The starting design was a 120-residue nanobody (VHH) directed at a HicB-like antitoxin of toxin-antitoxin system domain-containing protein.

Target sequence: MISIDYDVIVFEENETYIAYCPELDVSSCGHSIEHSKEMLRTAIRLFIEETEKMGTLKDILEESRFKKDVNGRWLPPRLVATELVRLS

Starting design: QVQLVESGGGMVQPGGSLRLSCAASGFTSEALYMSWVRRAPGKGPEWVSVISGFGRKTSYADSVEGRFTISRDNAKNTLYLQMNSLKPEDTALYYCARLANEDGELYYYWGQGTQVTVSS

Predicted starting complex, target first:
């Protein structure tokens, strides 16, 4: 199993929680914030396994701007801000 | 009831094109990865292409890169594979595959497949 960090954004929609990973473009859902994040973790693990089998995982991670640190861990771009912006 | 139904297969001459569709029903609104997998006569399964939840990330097997294009329409819950410049070695039963969240667990689902035959 490769070592990877990723960002998670959680939305609430009608009593359901949706966890989204912006770097890998995948979401999952659950009945709580923690449950949605666990479902997302599983979905990401499966994606990594499938793309590793295809031999394309490294290309995908680099296209998503991940960089590998000295310990072999894949790190996402540095997230520095999120904002709610009103367009009027 | 989760269901995947592939369509669009058929017979085509080398160099021809086909567009496969995979209609998904019974799935939640999650944006999970979807795949096309093929099985040629006498061979094991080969992953052909993968697409991310909202379609921003795609990957292809070397054998189809540049000829096949995966896409999805989440509003219609449908996955597509555009196959151009078809070769006899593309002859196979093509399946779509998807994860589904059922009551807090992820399960892998496959359709029954659609046959693609490329012959002169």
């Amino acid at each position: 199993m490769i070592s990877i960090d990723y960002d998670v954004i959680v939305f609430e929609e009608n009593e359901t929680y949706i966890a989204y990973c912006p770097e890998l473009d995948v979401s999952s859902c659950g009945h709580s914030i923690e449950h949605s994040k666990e479902m997302l973790r599983t979905a990401i693990r499966l994606f990594i396994e499938e793309t590793e089998k295809m031999g394309t995982l490294k290309d995908i991670l680099e296209e998503s701007r991940f960089k590998k640190d000295v310990n072999g861990r894949w790190l996402p771009p540095r997230l520095v801000a999120t904002e709610l912006v009103r367009l009027s | 009831q989760v269901q995947l139904v592939e369509s669009g297969g058929g017979m085509v001459q080398p160099g021809g094109s086909l567009r496969l569709s995979c209609a998904a029903s019974g799935f939640t609104s999650e944006a999970l990865y979807m795949s096309w997998v093929r099985r040629a006569p006498g061979k094991g399964p080969e992953w052909v292409s993968v697409i991310s939840g909202f379609g921003r990330k795609t990957s292809y097997a070397d054998s189809v890169e540049g000829r096949f294009t995966i896409s999805r329409d989440n509003a219609k819950n449908t996955l597509y594979l555009q196959m151009n410049s078809l070769k006899p070695e593309d002859t196979a039963l093509y399946y779509c595959a998807r994860l589904a969240n059922e009551d807090g667990e992820l399960y892998y689902y496959w359709g029954q497949g659609t046959q693609v035959t490329v012959s002169s």

All structures and binding effects here were computed, and experiments might show otherwise. Numbering is sequential along each chain and follows no antibody scheme.

The binder's CDR1 lay along the target strand at Ser27 to Cys29, while CDR2 residues 52 to 56 gathered around target Asp25. Binder Tyr33, Trp47, Val50, Leu99 and Leu106 covered a helical face running from target Met39 to Met54, where binder Ser35 and Tyr108 hydrogen-bonded to target Glu50.

## Mutant 1

The interaction made by the p.Leu32His, p.Gly53His, p.Phe54His and p.Gly104Asn mutant was predicted to lose much of the starting design's strength. Binder Gly53 and Phe54 had held target Asp25 through their backbones, whereas Leu32 and Gly104 had only grazed the target. The mutant could not be placed reliably, and no single change could be blamed.

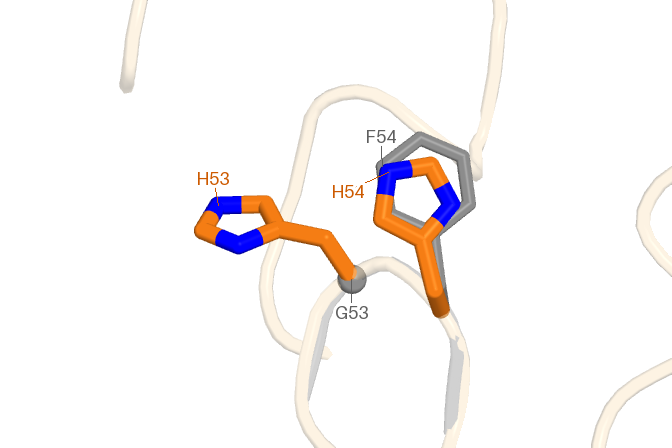
Close-up of p.Phe54His and p.Gly53His with the old binder laid onto the new pose; old side chains are gray, new ones orange and target residues blue, though none is near enough to appear here. Dashes in these pictures mark polar contacts in a single prediction; a bond that most other predictions lack is treated as absent in the text.

## Mutant 2

Versus the starting design, p.Phe54Arg bound about equally well in the prediction and was not kept. Arginine gave up the ring's packing on target Tyr20 but preserved the backbone hydrogen bond to target Asp25. Although contacts also shifted elsewhere, this suggested that the backbone mattered more than the ring at this CDR2 position.

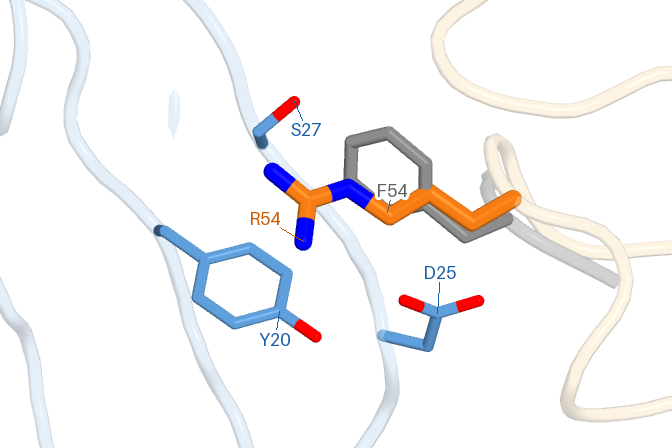
p.Phe54Arg with target Tyr20, Asp25 and Ser27.

## Mutant 3

Carrying p.Leu32Pro, the binder was predicted to attach far more firmly, making this the best design so far. Proline settled against target Ser27 and Ala43, which leucine had only brushed, and its rigid ring may have steadied CDR1. Binder Arg56 gained a salt bridge to target Asp25, although binder Glu30 lost its hydrogen bonds to the strand.

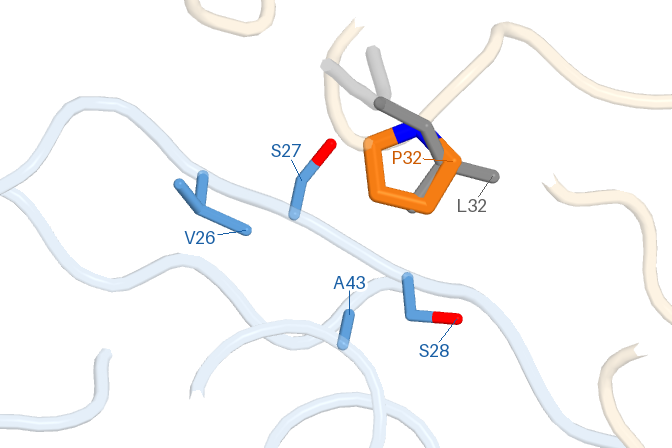
p.Leu32Pro with target Val26, Ser27, Ser28 and Ala43.

## Mutant 4

The modelled interaction of the p.Arg56Ile mutant lost a great deal of strength against the best design so far. In CDR2, Arg56 had paired with target Asp25 and hydrogen-bonded to target Tyr20. An isoleucine side chain can do neither, which may explain why no dependable pose emerged.

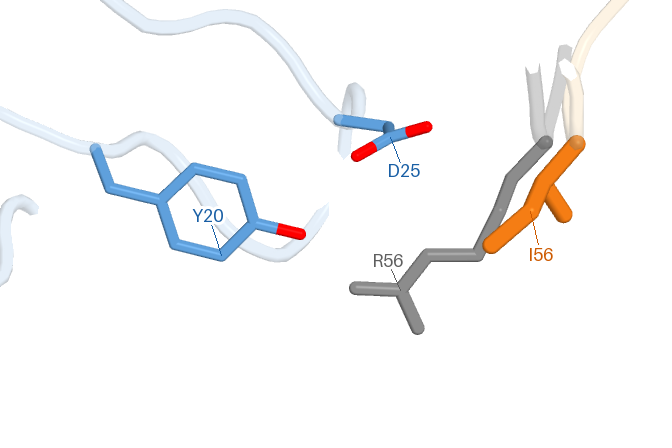
p.Arg56Ile with target Tyr20 and Asp25.

## Mutant 5

Versus the best design so far, the combination of p.Ser29Tyr, p.Tyr33Pro, p.Val50Phe and p.Arg56Lys was predicted to bind far worse, and its placement was uncertain. Binder Ser29 had been peripheral, but Tyr33 and Val50 had both rested on target Phe47. Lysine preserved the charge at position 56, though its own effect could not be separated.

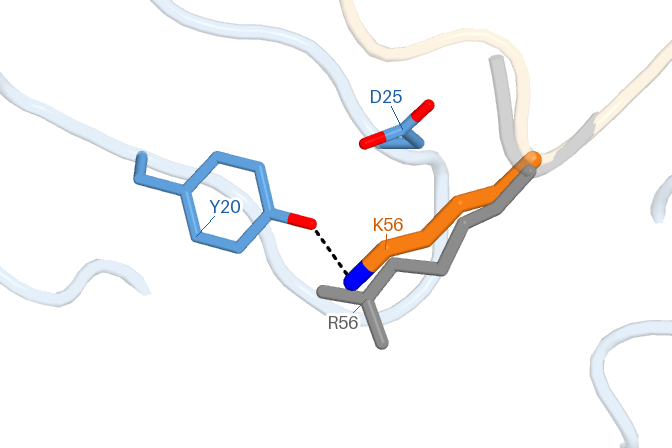
p.Arg56Lys with target Tyr20 and Asp25.

## Mutant 6

Carrying p.Ser52Asp, the binder was expected to attach far less firmly, with no reliable pose. Ser52 in CDR2 had hydrogen-bonded to target Asp25, so the change probably set one negative charge against another.

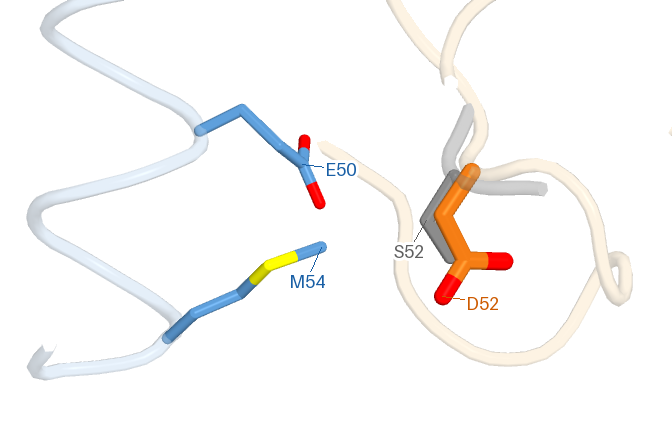
p.Ser52Asp, with the old binder laid onto the new pose and target Glu50 and Met54 drawn.

## Mutant 7

The interaction made by the p.Asn101Asp mutant lost much predicted strength against the best design so far. Asn101 in CDR3 had hydrogen-bonded to the backbone of target Cys29, whereas aspartate only skimmed target Cys29 and His35. Losing the amide donor plausibly mattered in this setting.

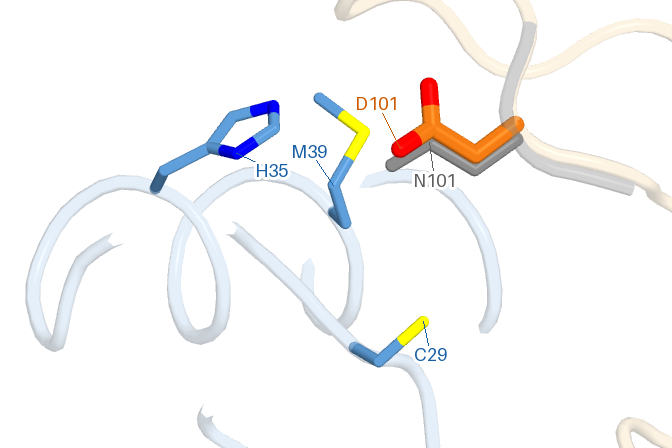
p.Asn101Asp with target Cys29, His35 and Met39.

## Mutant 8

Versus the best design so far, p.Tyr33Leu bound far worse in the model. Tyr33 in CDR1 had spanned target Leu46, Phe47 and Glu50, hydrogen-bonding to the last. Leucine reached only Phe47, suggesting that a smaller, nonaromatic side chain covered too little of the helix.

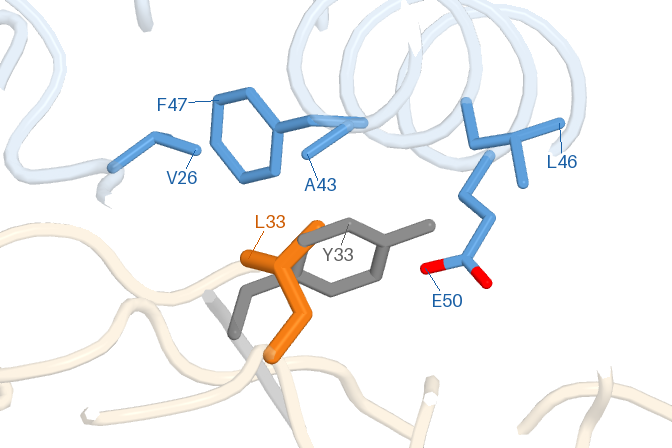
p.Tyr33Leu with target Leu46, Phe47 and Glu50.

## Mutant 9

With p.Tyr33Trp, the binder was predicted to attach far less firmly. Tryptophan kept an aromatic ring at the position facing target Leu46 and Phe47, but may have been too bulky for the space. The pose was too uncertain to confirm this.

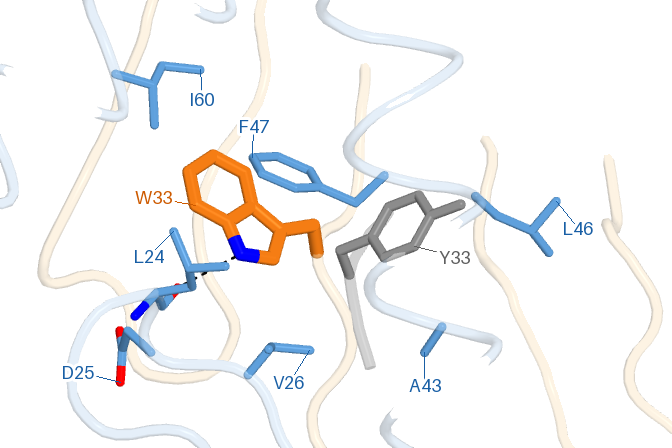
p.Tyr33Trp with target residues including Val26, Leu46 and Phe47.

## Mutant 10

With p.Pro32Trp, p.Ser35His, p.Leu106Ala and p.Tyr108Ile together, the computed interaction was far weaker than that of the best design so far and had no settled geometry. Binder Pro32 and Leu106 had both contacted target Ala43, while binder Ser35 and Tyr108 had offered hydroxyls to target Glu50. Crowding, lost packing or lost hydrogen bonds could each have contributed.

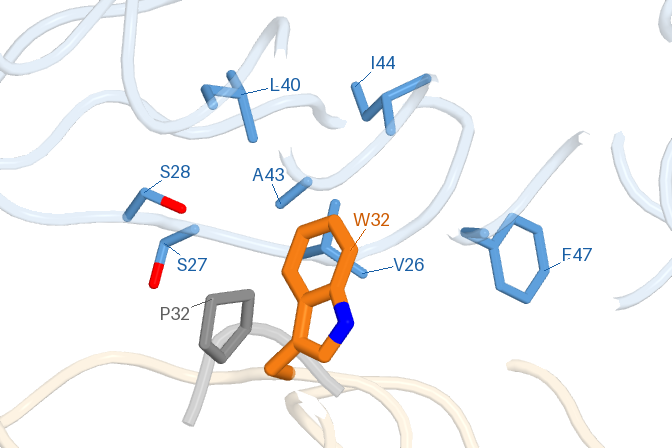
p.Pro32Trp with target residues including Ser27, Ala43 and Phe47.

## Mutant 11

Versus the best design so far, the p.Tyr33Arg, p.Ser52His, p.Gly53Asn and p.Gly104Met mutant was predicted to bind far worse. It put a charge where tyrosine had covered target Phe47, and enlarged small residues that had bonded to target Asp25 and His35. No trustworthy pose showed which change mattered.

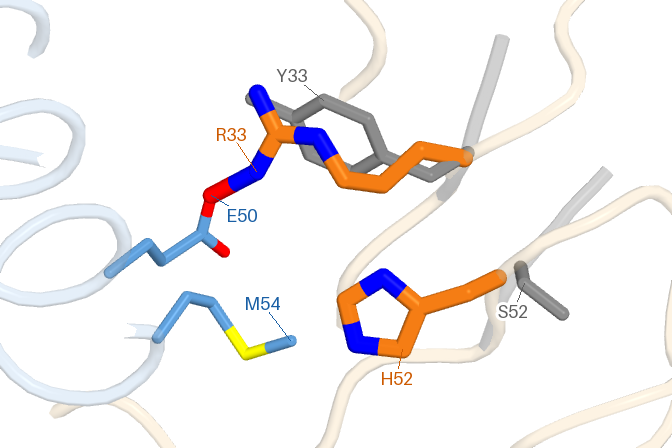
p.Tyr33Arg and p.Ser52His, with the old binder laid onto the new pose and target Glu50 and Met54 drawn.

## Mutant 12

Carrying p.Tyr33Asn, p.Gly53Asn, p.Asn101Arg and p.Leu106Pro, the binder was expected to attach far less firmly and could not be positioned with confidence. Binder Tyr33 and Leu106 had lain against the target helix, while binder Gly53 and Asn101 had bonded to the strand backbone. Both surfaces may have been disturbed at once.

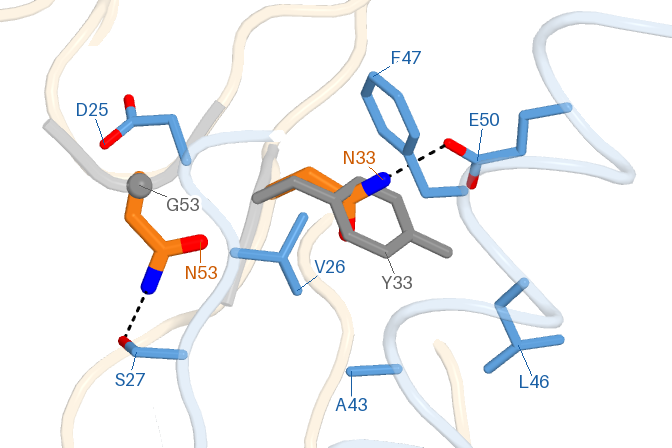
p.Tyr33Asn and p.Gly53Asn with target residues including Asp25, Ser27 and Phe47.

## Mutant 13

The predicted interaction of the p.Ser52Asn mutant lost strength sharply against the best design so far, leaving no clear pose. Asparagine is neutral, so charge repulsion alone could not explain this position's sensitivity. The fit beside target Asp25 probably depended on serine's small size and hydroxyl.

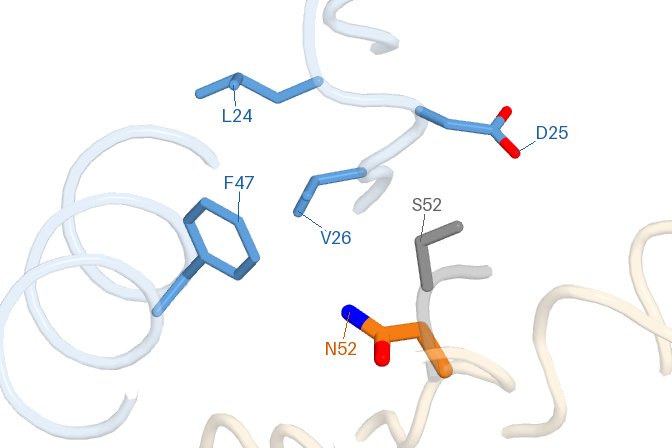
p.Ser52Asn with target Leu24, Asp25, Val26 and Phe47.

## Mutant 14

Versus the best design so far, p.Tyr108His was computed to bind worse. Tyr108 in CDR3 had leaned on target Glu50 and hydrogen-bonded to it. Histidine made only glancing contact with target Leu46 and Glu50, apparently lacking the reach of the phenolic hydroxyl.

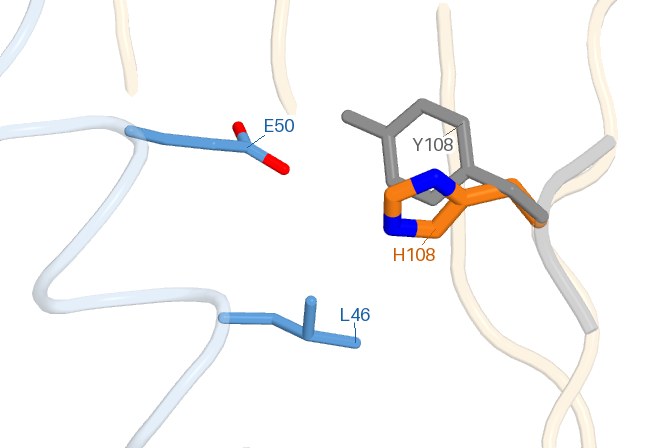
p.Tyr108His with target Leu46 and Glu50.

## Mutant 15

Carrying p.Lys57His, the binder was predicted to attach far more firmly, and the change joined Pro32 in the best design so far. Lys57 in CDR2 had simply hydrogen-bonded to target Ser64. Histidine kept that link, added bonds to target Glu63 and the Glu23 backbone, and nestled against target Leu24 and Ile60. A compact polar ring seemed to suit this mixed surface.

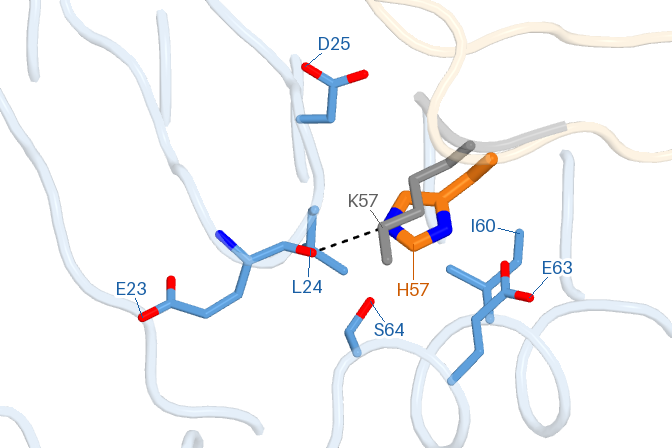
p.Lys57His with target Glu23, Leu24, Ile60, Glu63 and Ser64.

## Mutant 16

The interaction made by the p.Glu30Leu, p.Tyr33Phe, p.Gly53Ser and p.Asn101Asp mutant gained predicted strength over the best design so far, and all four changes were carried forward. Binder Ser53 kept the backbone bond to target Asp25 while adding packing on target Val26 and hydrogen bonds to target Ser27. Binder Phe33 covered target Leu46, Phe47 and Glu50, where tyrosine in the preceding design had reached only Leu46 and Phe47.

Binder Leu30 gave up glutamate's packing on target Ile18, Ser28 and Cys29, and binder Asp101 again lost the Cys29 bond. The new serine contacts may have outweighed these losses, but no mutant isolated that effect.

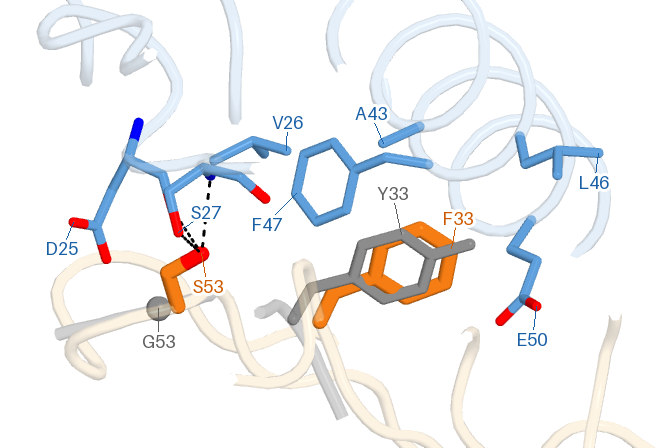
p.Tyr33Phe and p.Gly53Ser with target Asp25, Val26, Ser27, Leu46, Phe47 and Glu50.

## Mutant 17

Versus the best design so far, p.Asp101Ser bound about equally well in the prediction, and aspartate stayed. It had only brushed target His31 and His35, and serine made no lasting contact. Position 101 seemed to contribute little in this background.

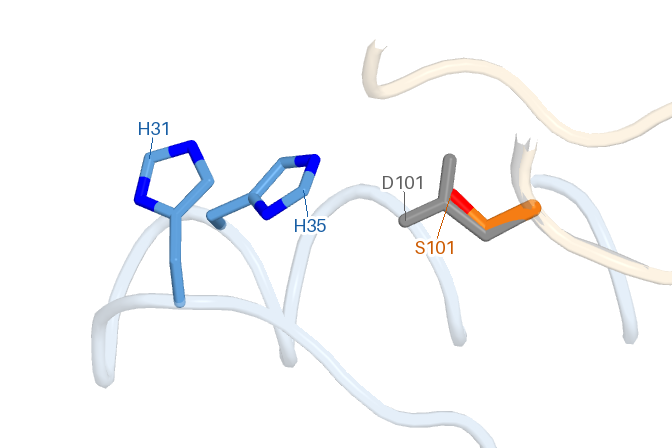
p.Asp101Ser with target His31 and His35.

## Mutant 18

Carrying p.Phe33Ser, the binder was predicted to attach far less firmly. Serine scarcely reached target Phe47 and Glu50, which the ring had covered. Binder Ser35 and Trp47 also lost their hydrogen bonds to target Glu50, and Trp47 came off target Met54, suggesting that the ring supported its neighbours.

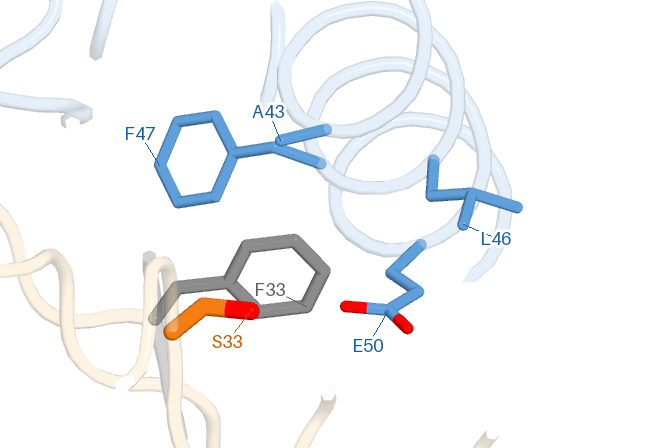
p.Phe33Ser with target Ala43, Leu46, Phe47 and Glu50.

## The final design

Mutant 16 was the best overall, with a confidently modelled interface and far better predicted binding than the start. It carried p.Glu30Leu, p.Leu32Pro, p.Tyr33Phe, p.Gly53Ser, p.Lys57His and p.Asn101Asp.

Final sequence: QVQLVESGGGMVQPGGSLRLSCAASGFTSLAPFMSWVRRAPGKGPEWVSVISSFGRHTSYADSVEGRFTISRDNAKNTLYLQMNSLKPEDTALYYCARLADEDGELYYYWGQGTQVTVSS

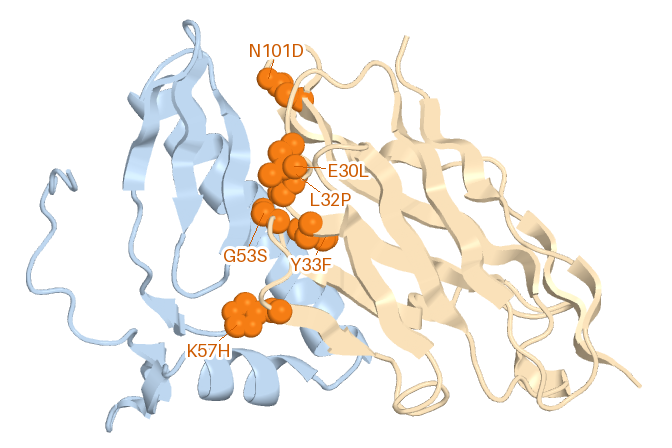
The whole final complex, with the target pale blue, the binder pale orange and side chains that differ from the start as orange spheres.

## What the predictions favored

Against the target helix, the predictions favored phenylalanine or tyrosine at binder position 33, covering target Leu46 and Phe47, and tyrosine at 108, reaching target Glu50. Binder Ser35, Trp47, Val50, Leu99 and Leu106 completed that face, though none was changed alone.

Around target Asp25, they favored a small serine at binder position 52, arginine at 56 and intact CDR2 backbone bonds, with either phenylalanine or arginine at 54. The clearest gains came from proline at 32, between strand and helix, and histidine at 57, beside target Leu24 and Glu63. Serine at 53 was favored only as part of a combination.

The binder changes to avoid were leucine, serine or tryptophan at 33, larger or acidic residues at 52, isoleucine at 56 and histidine at 108. Aspartate at 101 was costly alone and was tolerated only alongside other changes.